A lysine on one of the target's helices sits in the middle of this site, with all three CDR loops of the starting nanobody gathered around it. The target is a primase-like DNA-binding domain-containing protein from Bacillota. Every structure and binding outcome here is computed, and none comes from experiment.

Target sequence: MTLPDSVKTATEAYKRDSDKIALFFEDALEESPNSEVRTSEVYARYQRWCSANGCYSENARNFKQALTAIARVERKRPRSGGGMTTMLIGYKLTEEEFLLI

Starting nanobody: QVQLVETGGGLVQPGGSLKLSCAASGSISSIDEVGWYRQAPGKQRELVATMVLKYPTISEDSVKGRFTISRDNAKNTVYLQMNSLKPEDTAVYYCNAGDLLDDDNEYWGQGTQVTVSS

The two are predicted to dock like this:
Amino acid sequence: MTLPDSVKTATEAYKRDSDKIALFFEDALEESPNSEVRTSEVYARYQRWCSANGCYSENARNFKQALTAIARVERKRPRSGGGMTTMLIGYKLTEEEFLLI
Amino acid sequence: QVQLVETGGGLVQPGGSLKLSCAASGSISSIDEVGWYRQAPGKQRELVATMVLKYPTISEDSVKGRFTISRDNAKNTVYLQMNSLKPEDTAVYYCNAGDLLDDDNEYWGQGTQVTVSS
């Protein structure tokens, strides 16, 4: 039994998005046990990264799944202050280069 | 665009159990994060439990081991199973749903009263 072409095409698109997201995580996230960062900030950084690399960031569902696969994601009050928000636990964003050459 | 309705509250004696339901309508398949909050008289609303995609978290230490959050995507319904209930669990319980990447995309139910009294 073979998979329909539409299923194979969707599977290939998911795999390409996952590879792109993994590259972003490697570049932009650093594991740090006492750190936390807003998931909205991670996603905004990803959108800028995609724009800088000439690609789209339009499959947010794959990004959400990849994010929750690498770490705990919790709704809480950030240690840095402010109201309740969603945090990626045990990670921090690296310094953003802003396309510095 | 998402409507949330809580059911399952009521009066129960200490040590009893209740199962709260939060039925969602609209674009529920795009909702990443669901949660249960509670507000006792004279207190601020507090987070009890969340589920981000398929990963549950119990946020309130006093309910760990007694409460369980779950989700049935086929019924577009989120549950809070509450066991070994205590008088201090008395509150209005609210369902919340949102987008884990956008804090501004958030929905609340009307609440359901839970009263634990003997």
């Amino acid at each position: 039994m073979t998979l329909p072409d539409s299923v194979k095409t969707a599977t290939e698109a998911y795999k390409r998005d996952s590879d792109k997201i993994a590259l972003f995580f490697e570049d932009a996230l650093e594991e740090s046990p006492n750190s936390e960062v807003r998931t909205s900030e991670v996603y905004a950084r990803y959108q800028r990264w995609c724009s800088a690399n000439g690609c789209y960031s339009e499959n947010a569902r794959n990004f959400k799944q990849a994010l929750t696969a690498i770490a705990r994601v919790e709704r809480k009050r950030p240690r840095s202050g402010g109201g309740m928000t969603t945090m990626l636990i045990g990670y921090k964003l690296t310094e953003e280069e802003f396309l510095l050459i | 665009q998402v409507q949330l309705v809580e059911t399952g509250g009521g009066l129960v004696q200490p040590g009893g159990s209740l199962k709260l339901s939060c039925a969602a309508s609209g674009s529920i398949s795009s909702i990443d994060e669901v949660g249960w909050y509670r507000q006792a008289p004279g207190k601020q609303r507090e987070l009890v439990a969340t589920m981000v995609l398929k990963y549950p978290t119990i946020s309130e230490d006093s309910v760990k081991g007694r409460f369980t959050i779950s989700r049935d995507n086929a019924k577009n319904t989120v549950y809070l199973q509450m066991n070994s209930l205590k008088p201090e669990d008395t509150a209005v319980y609210y369902c919340n749903a949102g987008d884990l990447l956008d804090d501004d995309n958030e929905y609340w139910g009307q609440g359901t009263q839970v009263t634990v009294s003997s």

Numbering runs sequentially along each chain, without an antibody scheme. That lysine, K64, forms salt bridges with binder D32 and D99, while binder L53, L100 and L101 pack against it. On a nearby strand, target R75 meets binder E33, Y37, L47 and E106. Each step changes the binder, starting from the working design, the best so far.

## Step 1: positions 33, 53 and 100

When you put E33→W, L53→R and L100→D into the binder, predicted affinity falls sharply. No reliable pose emerges, and the changes are not carried forward. Originally, E33 hydrogen-bonds to target T86 and rests on R75, L53 lies against target K64, Q65 and T68, and L100 meets target T39 and K64. Charging two packed leucine positions while adding a bulky ring could hurt in several ways, which I cannot separate.

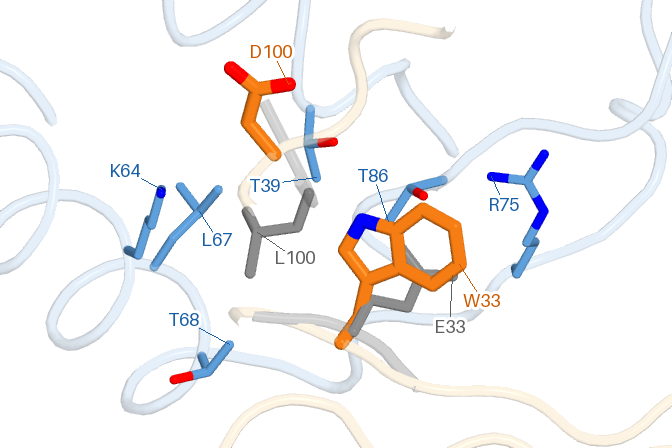
L100→D and E33→W are overlaid on the earlier pose near target T39, K64, R75 and T86, with old side chains gray, new ones orange and target residues blue. Here and below, any dashes link polar atoms that lie close in one sampled model; only those that persist from model to model count as bonds in the text.

## Step 2: positions 30 and 32

The S30→E, D32→W variant has far lower predicted affinity than the working design, so it is set aside. In CDR1, E30 gains a salt bridge to target R61, but W32 only grazes target K64, where the aspartate both packed and paired charges. The new bridge may be a poor trade for the central one, though neither change is tried alone.

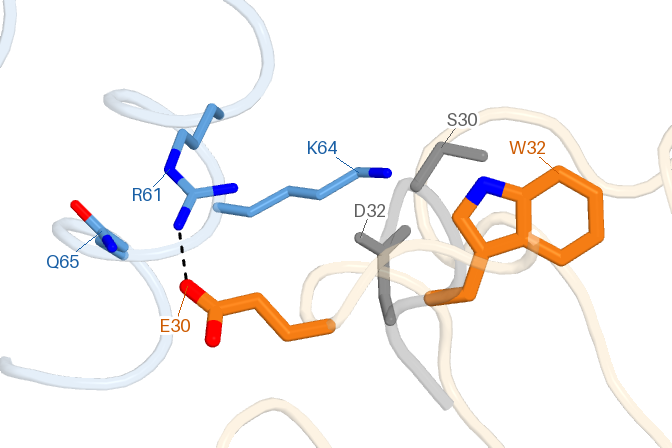
D32→W and S30→E are shown with target R61, K64 and Q65.

## Step 3: position 106

Given E106→D, modelled binding drops, and the glutamate stays. E106 in CDR3 forms a salt bridge with target R75, which aspartate scarcely reaches. Framework L47 also loses its packing on that arginine. The charge is unchanged, so the missing methylene probably matters for reach.

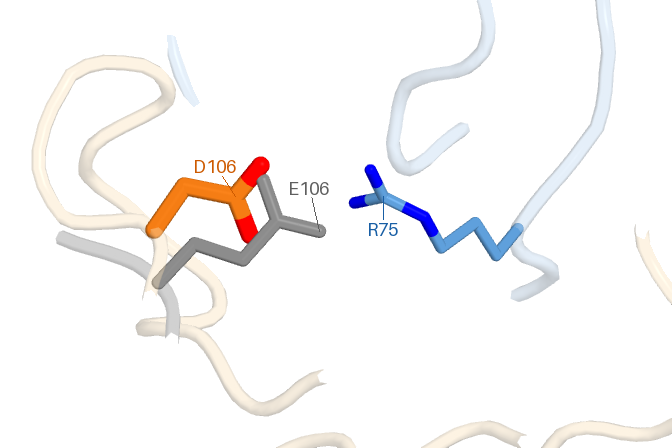
E106→D is shown beside target R75.

## Step 4: positions 100 and 101

Incorporating L100→Y and L101→D is expected to reduce affinity greatly, and the pair is dropped. The variant has no dependable pose. L101 normally sits among target T39, Y43, F63 and the stem of K64, a largely nonpolar setting for a carboxylate. Tyrosine might also crowd the space L100 fills beside target T39 and K64.

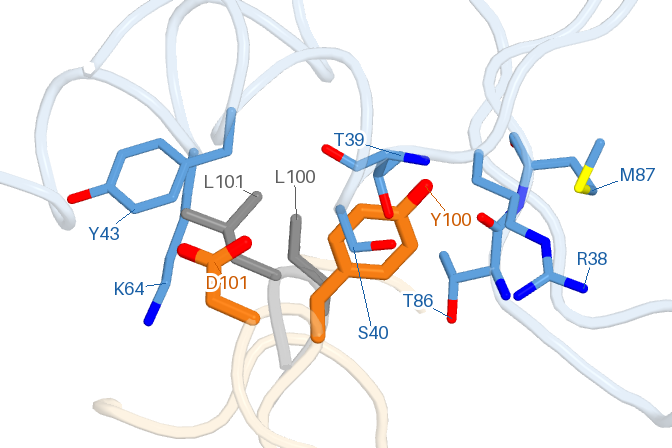
L101→D and L100→Y are overlaid on the earlier pose near target T39, Y43, K64 and T86.

## Step 5: position 100

Introducing L100→M is predicted to raise binding, and this becomes the working design. Methionine keeps the leucine's backbone hydrogen bond to target T39 and its packing on K64, and also reaches target L67 and T86. I infer that a longer, unbranched, flexible chain fills this space better. Elsewhere, binder S30 gains a backbone hydrogen bond to target K64, and binder E33 a salt bridge to target R75.

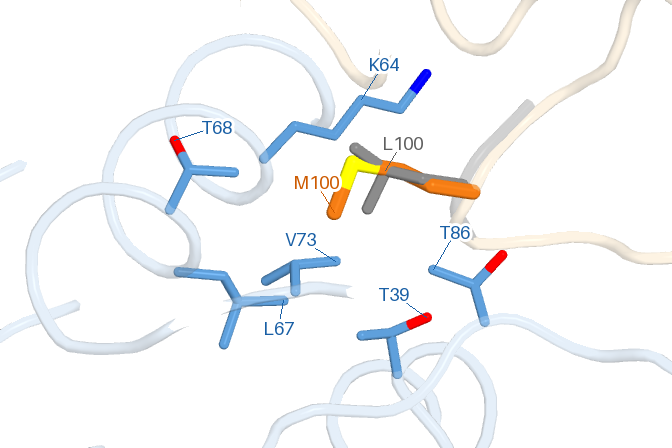
L100→M is shown among target T39, K64, L67 and T86.

## Step 6: position 99

When you put D99→Q into the binder, computed affinity falls steeply, so D99 remains. The aspartate pairs with target K64, whereas neutral glutamine holds no lasting contact. Binder S30 loses its bond to that lysine too, and a new bridge from binder D103 to target R38 does not rescue the design. Charge pairing at K64 appears hard to replace.

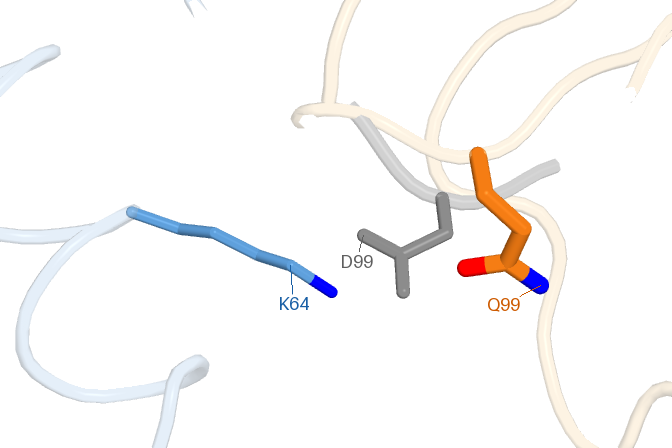
D99→Q is shown beside target K64.

## Step 7: position 101

The L101→F variant's predicted affinity is much lower than the working design's, and leucine stays. The ring keeps the contacts with target T39, Y43, F63 and K64 and adds A60, but the pose shifts. Binder S30, L53 and M100 lose contacts with target K64, Q65 and T86, respectively. The pocket seems to admit the ring only at its neighbours' expense.

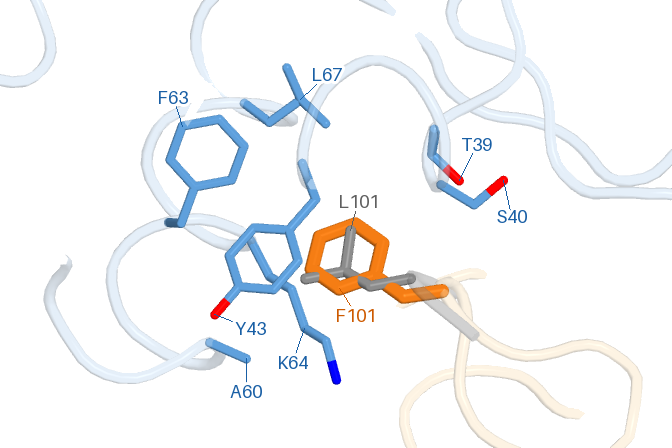
L101→F is shown among target T39, Y43, A60, F63 and K64.

## Step 8: position 101

Given L101→V, modelled binding drops heavily, and the change is discarded. No convincing pose remains to inspect. Valine is hydrophobic but shorter and branched near the backbone, so it may not reach target Y43 and F63 as leucine does. Taken with phenylalanine, this suggests the pocket selects for shape as well as hydrophobicity.

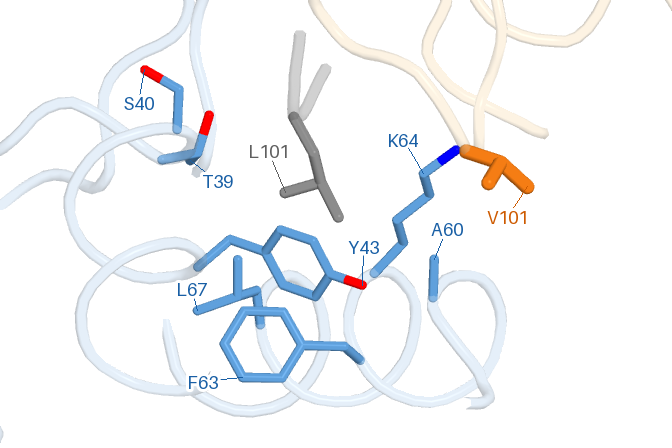
L101→V is overlaid on the earlier pose near target T39, Y43, F63 and K64.

## Step 9: position 103

Incorporating D103→H is predicted to reduce affinity considerably, so the aspartate is retained. Its hydrogen bond to target T85 gives way to simple packing, and binder S30 loses its bond to target K64. A compact carboxylate probably suits the threonine hydroxyl better than an imidazole does here.

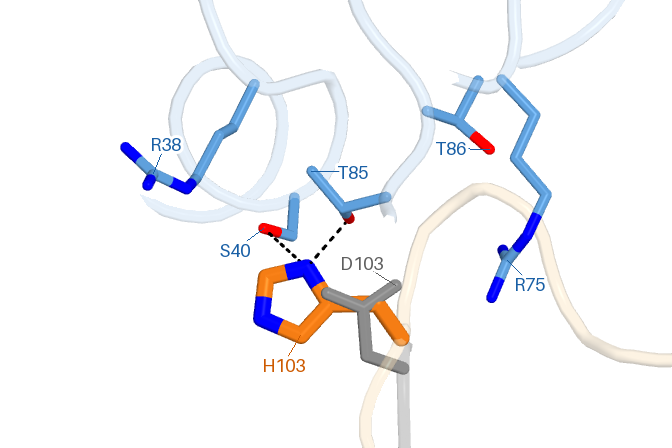
D103→H is shown near target R38, S40, T85 and T86.

## Step 10: positions 57 and 98

Introducing T57→K and G98→A is expected to raise binding, and both join the working design. Neither old residue holds a steady contact. Now K57 in CDR2 forms a salt bridge with target E74, and A98 brushes target R75.

CDR3 also resettles: M100 bonds backbone to backbone with target S40, D103 hydrogen-bonds to the same serine, and L101 trades target T39 for A60. Binder E33 and Y55 lose some packing. The added charge pair could help, as could alanine stiffening the loop, but the credit stays shared.

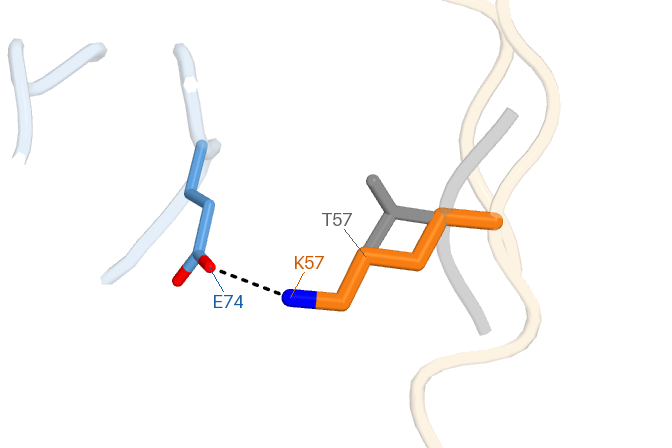
T57→K is shown beside target E74.

## Step 11: position 99

When you put D99→Y into the binder, predicted affinity plunges, and the working design stands. The variant cannot be placed with confidence. Like glutamine, tyrosine lacks the charge to pair with target K64, which points again to that salt bridge, although the ring's bulk may add to the cost.

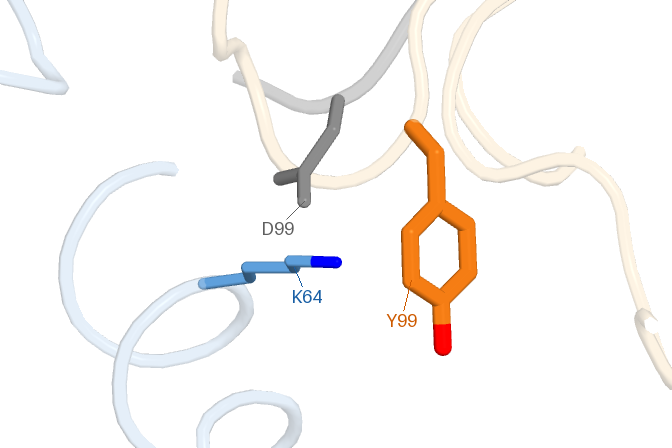
D99→Y is overlaid on the earlier pose beside target K64.

## Step 12: positions 28, 33 and 55

The I28→T, E33→I, Y55→R variant seems about equal to the working design in computed affinity, and is not adopted. Position 28 has no steady contact either way. I33 still packs on target T86 but gives up the glutamate's hydrogen bond there and its bridge to target R75. R55 skims target T68, as tyrosine did, and also A71. Either E33's polar contacts are dispensable or gains offset them, such as binder V52 now packing on target V73.

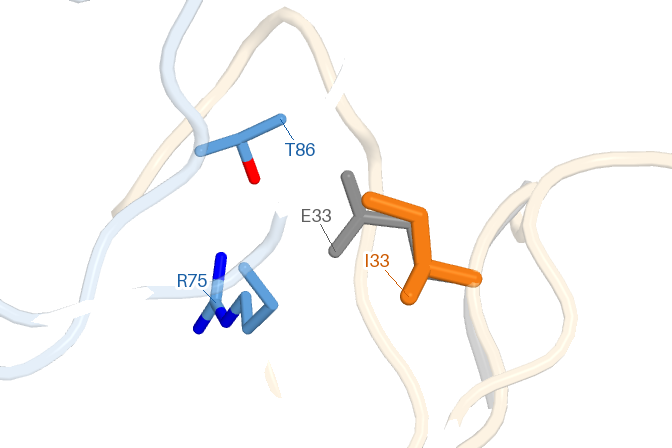
E33→I is shown with target R75 and T86.

## Step 13: positions 57 and 101

Given K57→H and L101→S, modelled binding drops a long way, and neither is kept. There is no trustworthy pose. Mostly neutral histidine would weaken the pairing with target E74, and small, polar serine would underfill the pocket at target Y43 and F63. I suspect the serine more, since earlier designs dock without K57, but this step cannot settle it.

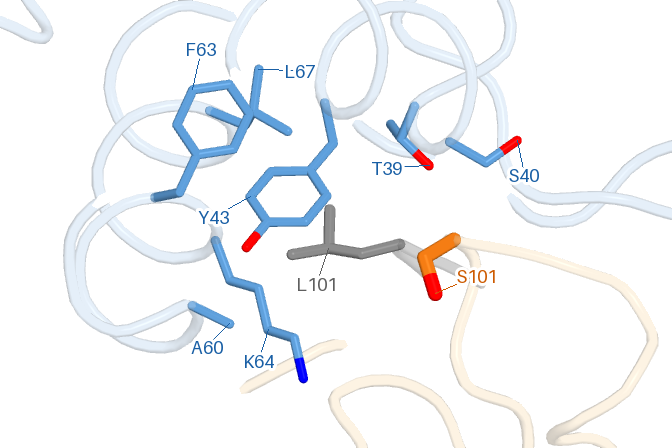
L101→S is overlaid on the earlier pose near target Y43, A60, F63 and K64.

## Step 14: position 101

Incorporating L101→Y is predicted to reduce affinity severely, leaving leucine in place. Again no clear pose forms. Where leucine fits against target Y43, A60, F63 and K64, tyrosine presumably brings phenylalanine's excess bulk plus a hydroxyl that needs a partner.

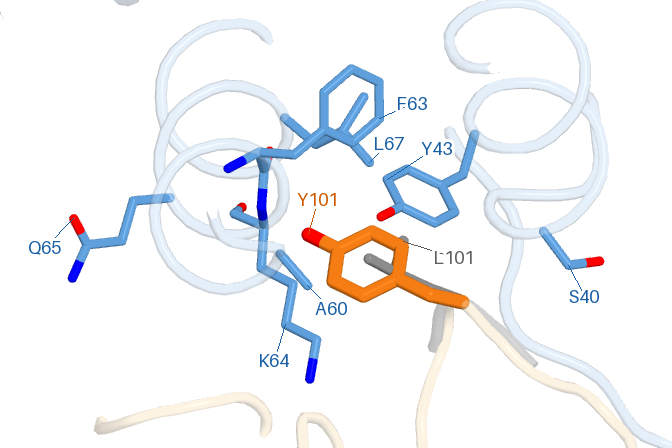
L101→Y is overlaid on the earlier pose near target Y43, A60, F63 and K64.

## Step 15: positions 55, 101 and 106

Introducing Y55→L, L101→F and E106→V is expected to lower binding substantially, and the set is dropped. L55 loses tyrosine's light touch on target T68, F101 adds target T39 to leucine's contacts, and V106 cannot bridge to target R75. Phenylalanine at 101 and loss of the bridge at 106 have each accompanied a predicted decline before, so both may contribute.

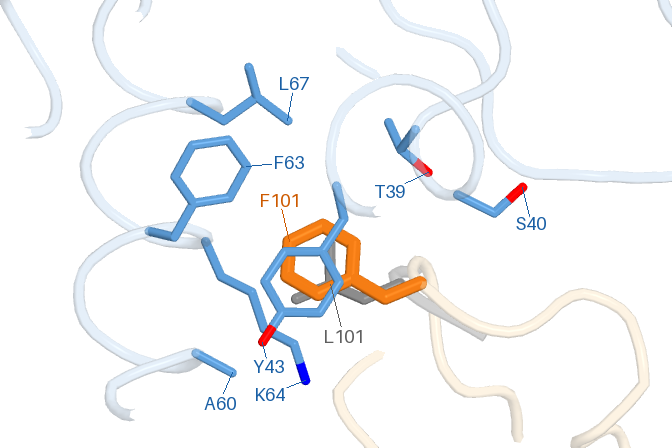
L101→F is shown among target T39, Y43, A60, F63 and K64.

## Step 16: positions 57 and 96

When you put K57→R and N96→E into the binder, predicted affinity roughly holds, and the working design is unchanged. R57 keeps the bridge to target E74 and packs on it, but comes close to the like charge of target R72. E96 turns a glancing contact with target R75 into a salt bridge, while binder E33 loses its hydrogen bond to target T86. Gains and costs may cancel.

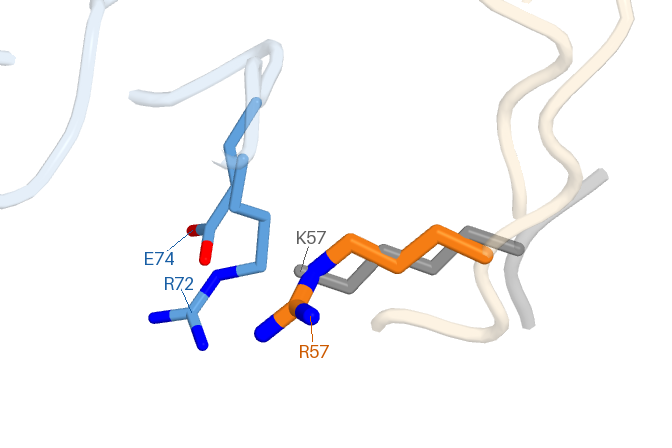
K57→R is shown with target R72 and E74.

## Step 17: positions 52, 55 and 104

The V52→I, Y55→R, D104→S variant has higher predicted affinity than the working design and replaces it. I52 packs on target V73 and E74, where valine only grazed V73. R55 packs on target T68 and hydrogen-bonds to its backbone, going beyond tyrosine's light contact. Position 104 has no steady partner before or after.

A snugger CDR2 is a plausible explanation, though no change is isolated. R55 lacks this bond in step 12, so it may depend on its neighbours.

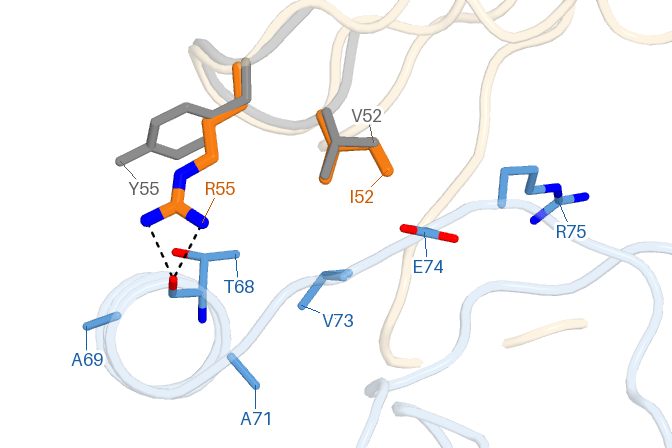
V52→I and Y55→R are shown near target T68, V73 and E74.

## What the target asks of a binder

The best design overall comes from step 17 and carries V52→I, Y55→R, T57→K, G98→A, L100→M and D104→S. Its modelled interface is confident, and its predicted binding is far stronger than the start's.

Final nanobody: QVQLVETGGGLVQPGGSLKLSCAASGSISSIDEVGWYRQAPGKQRELVATMILKRPKISEDSVKGRFTISRDNAKNTVYLQMNSLKPEDTAVYYCNAADMLDDSNEYWGQGTQVTVSS

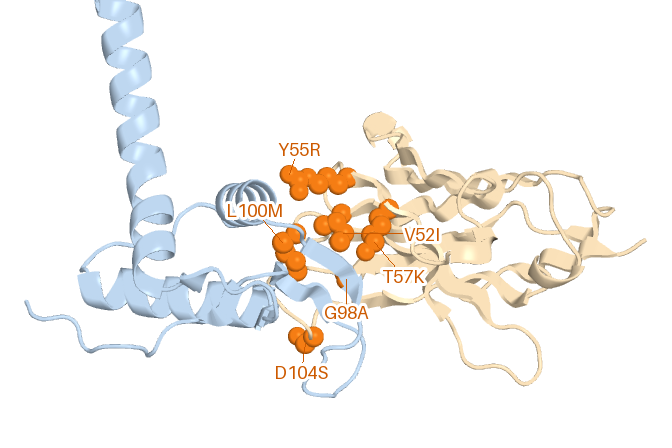
The whole final complex is shown with the target pale blue, the binder pale orange and the side chains that differ from the start as orange spheres.

The predictions favor acids around target K64, clearly at binder position 99 and probably at 32. They favor leucine at 101, against target Y43, A60, F63 and K64, and flexible methionine at 100, whose backbone bonds to target T39 and S40. Aspartate at 103 serves target T85 and S40, while 106 needs glutamate's reach to target R75. Binder position 33 appears more forgiving.

In CDR2, on evidence from combined changes, they favor aliphatic packing at 52 and 53, arginine at 55 against target T68, and a positive charge at 57 facing target E74.

They argue against neutralising binder position 99, shortening 106, placing histidine at 103, or putting aromatic, smaller or polar side chains at 101. Extra contacts elsewhere do not appear to repay disturbing that core.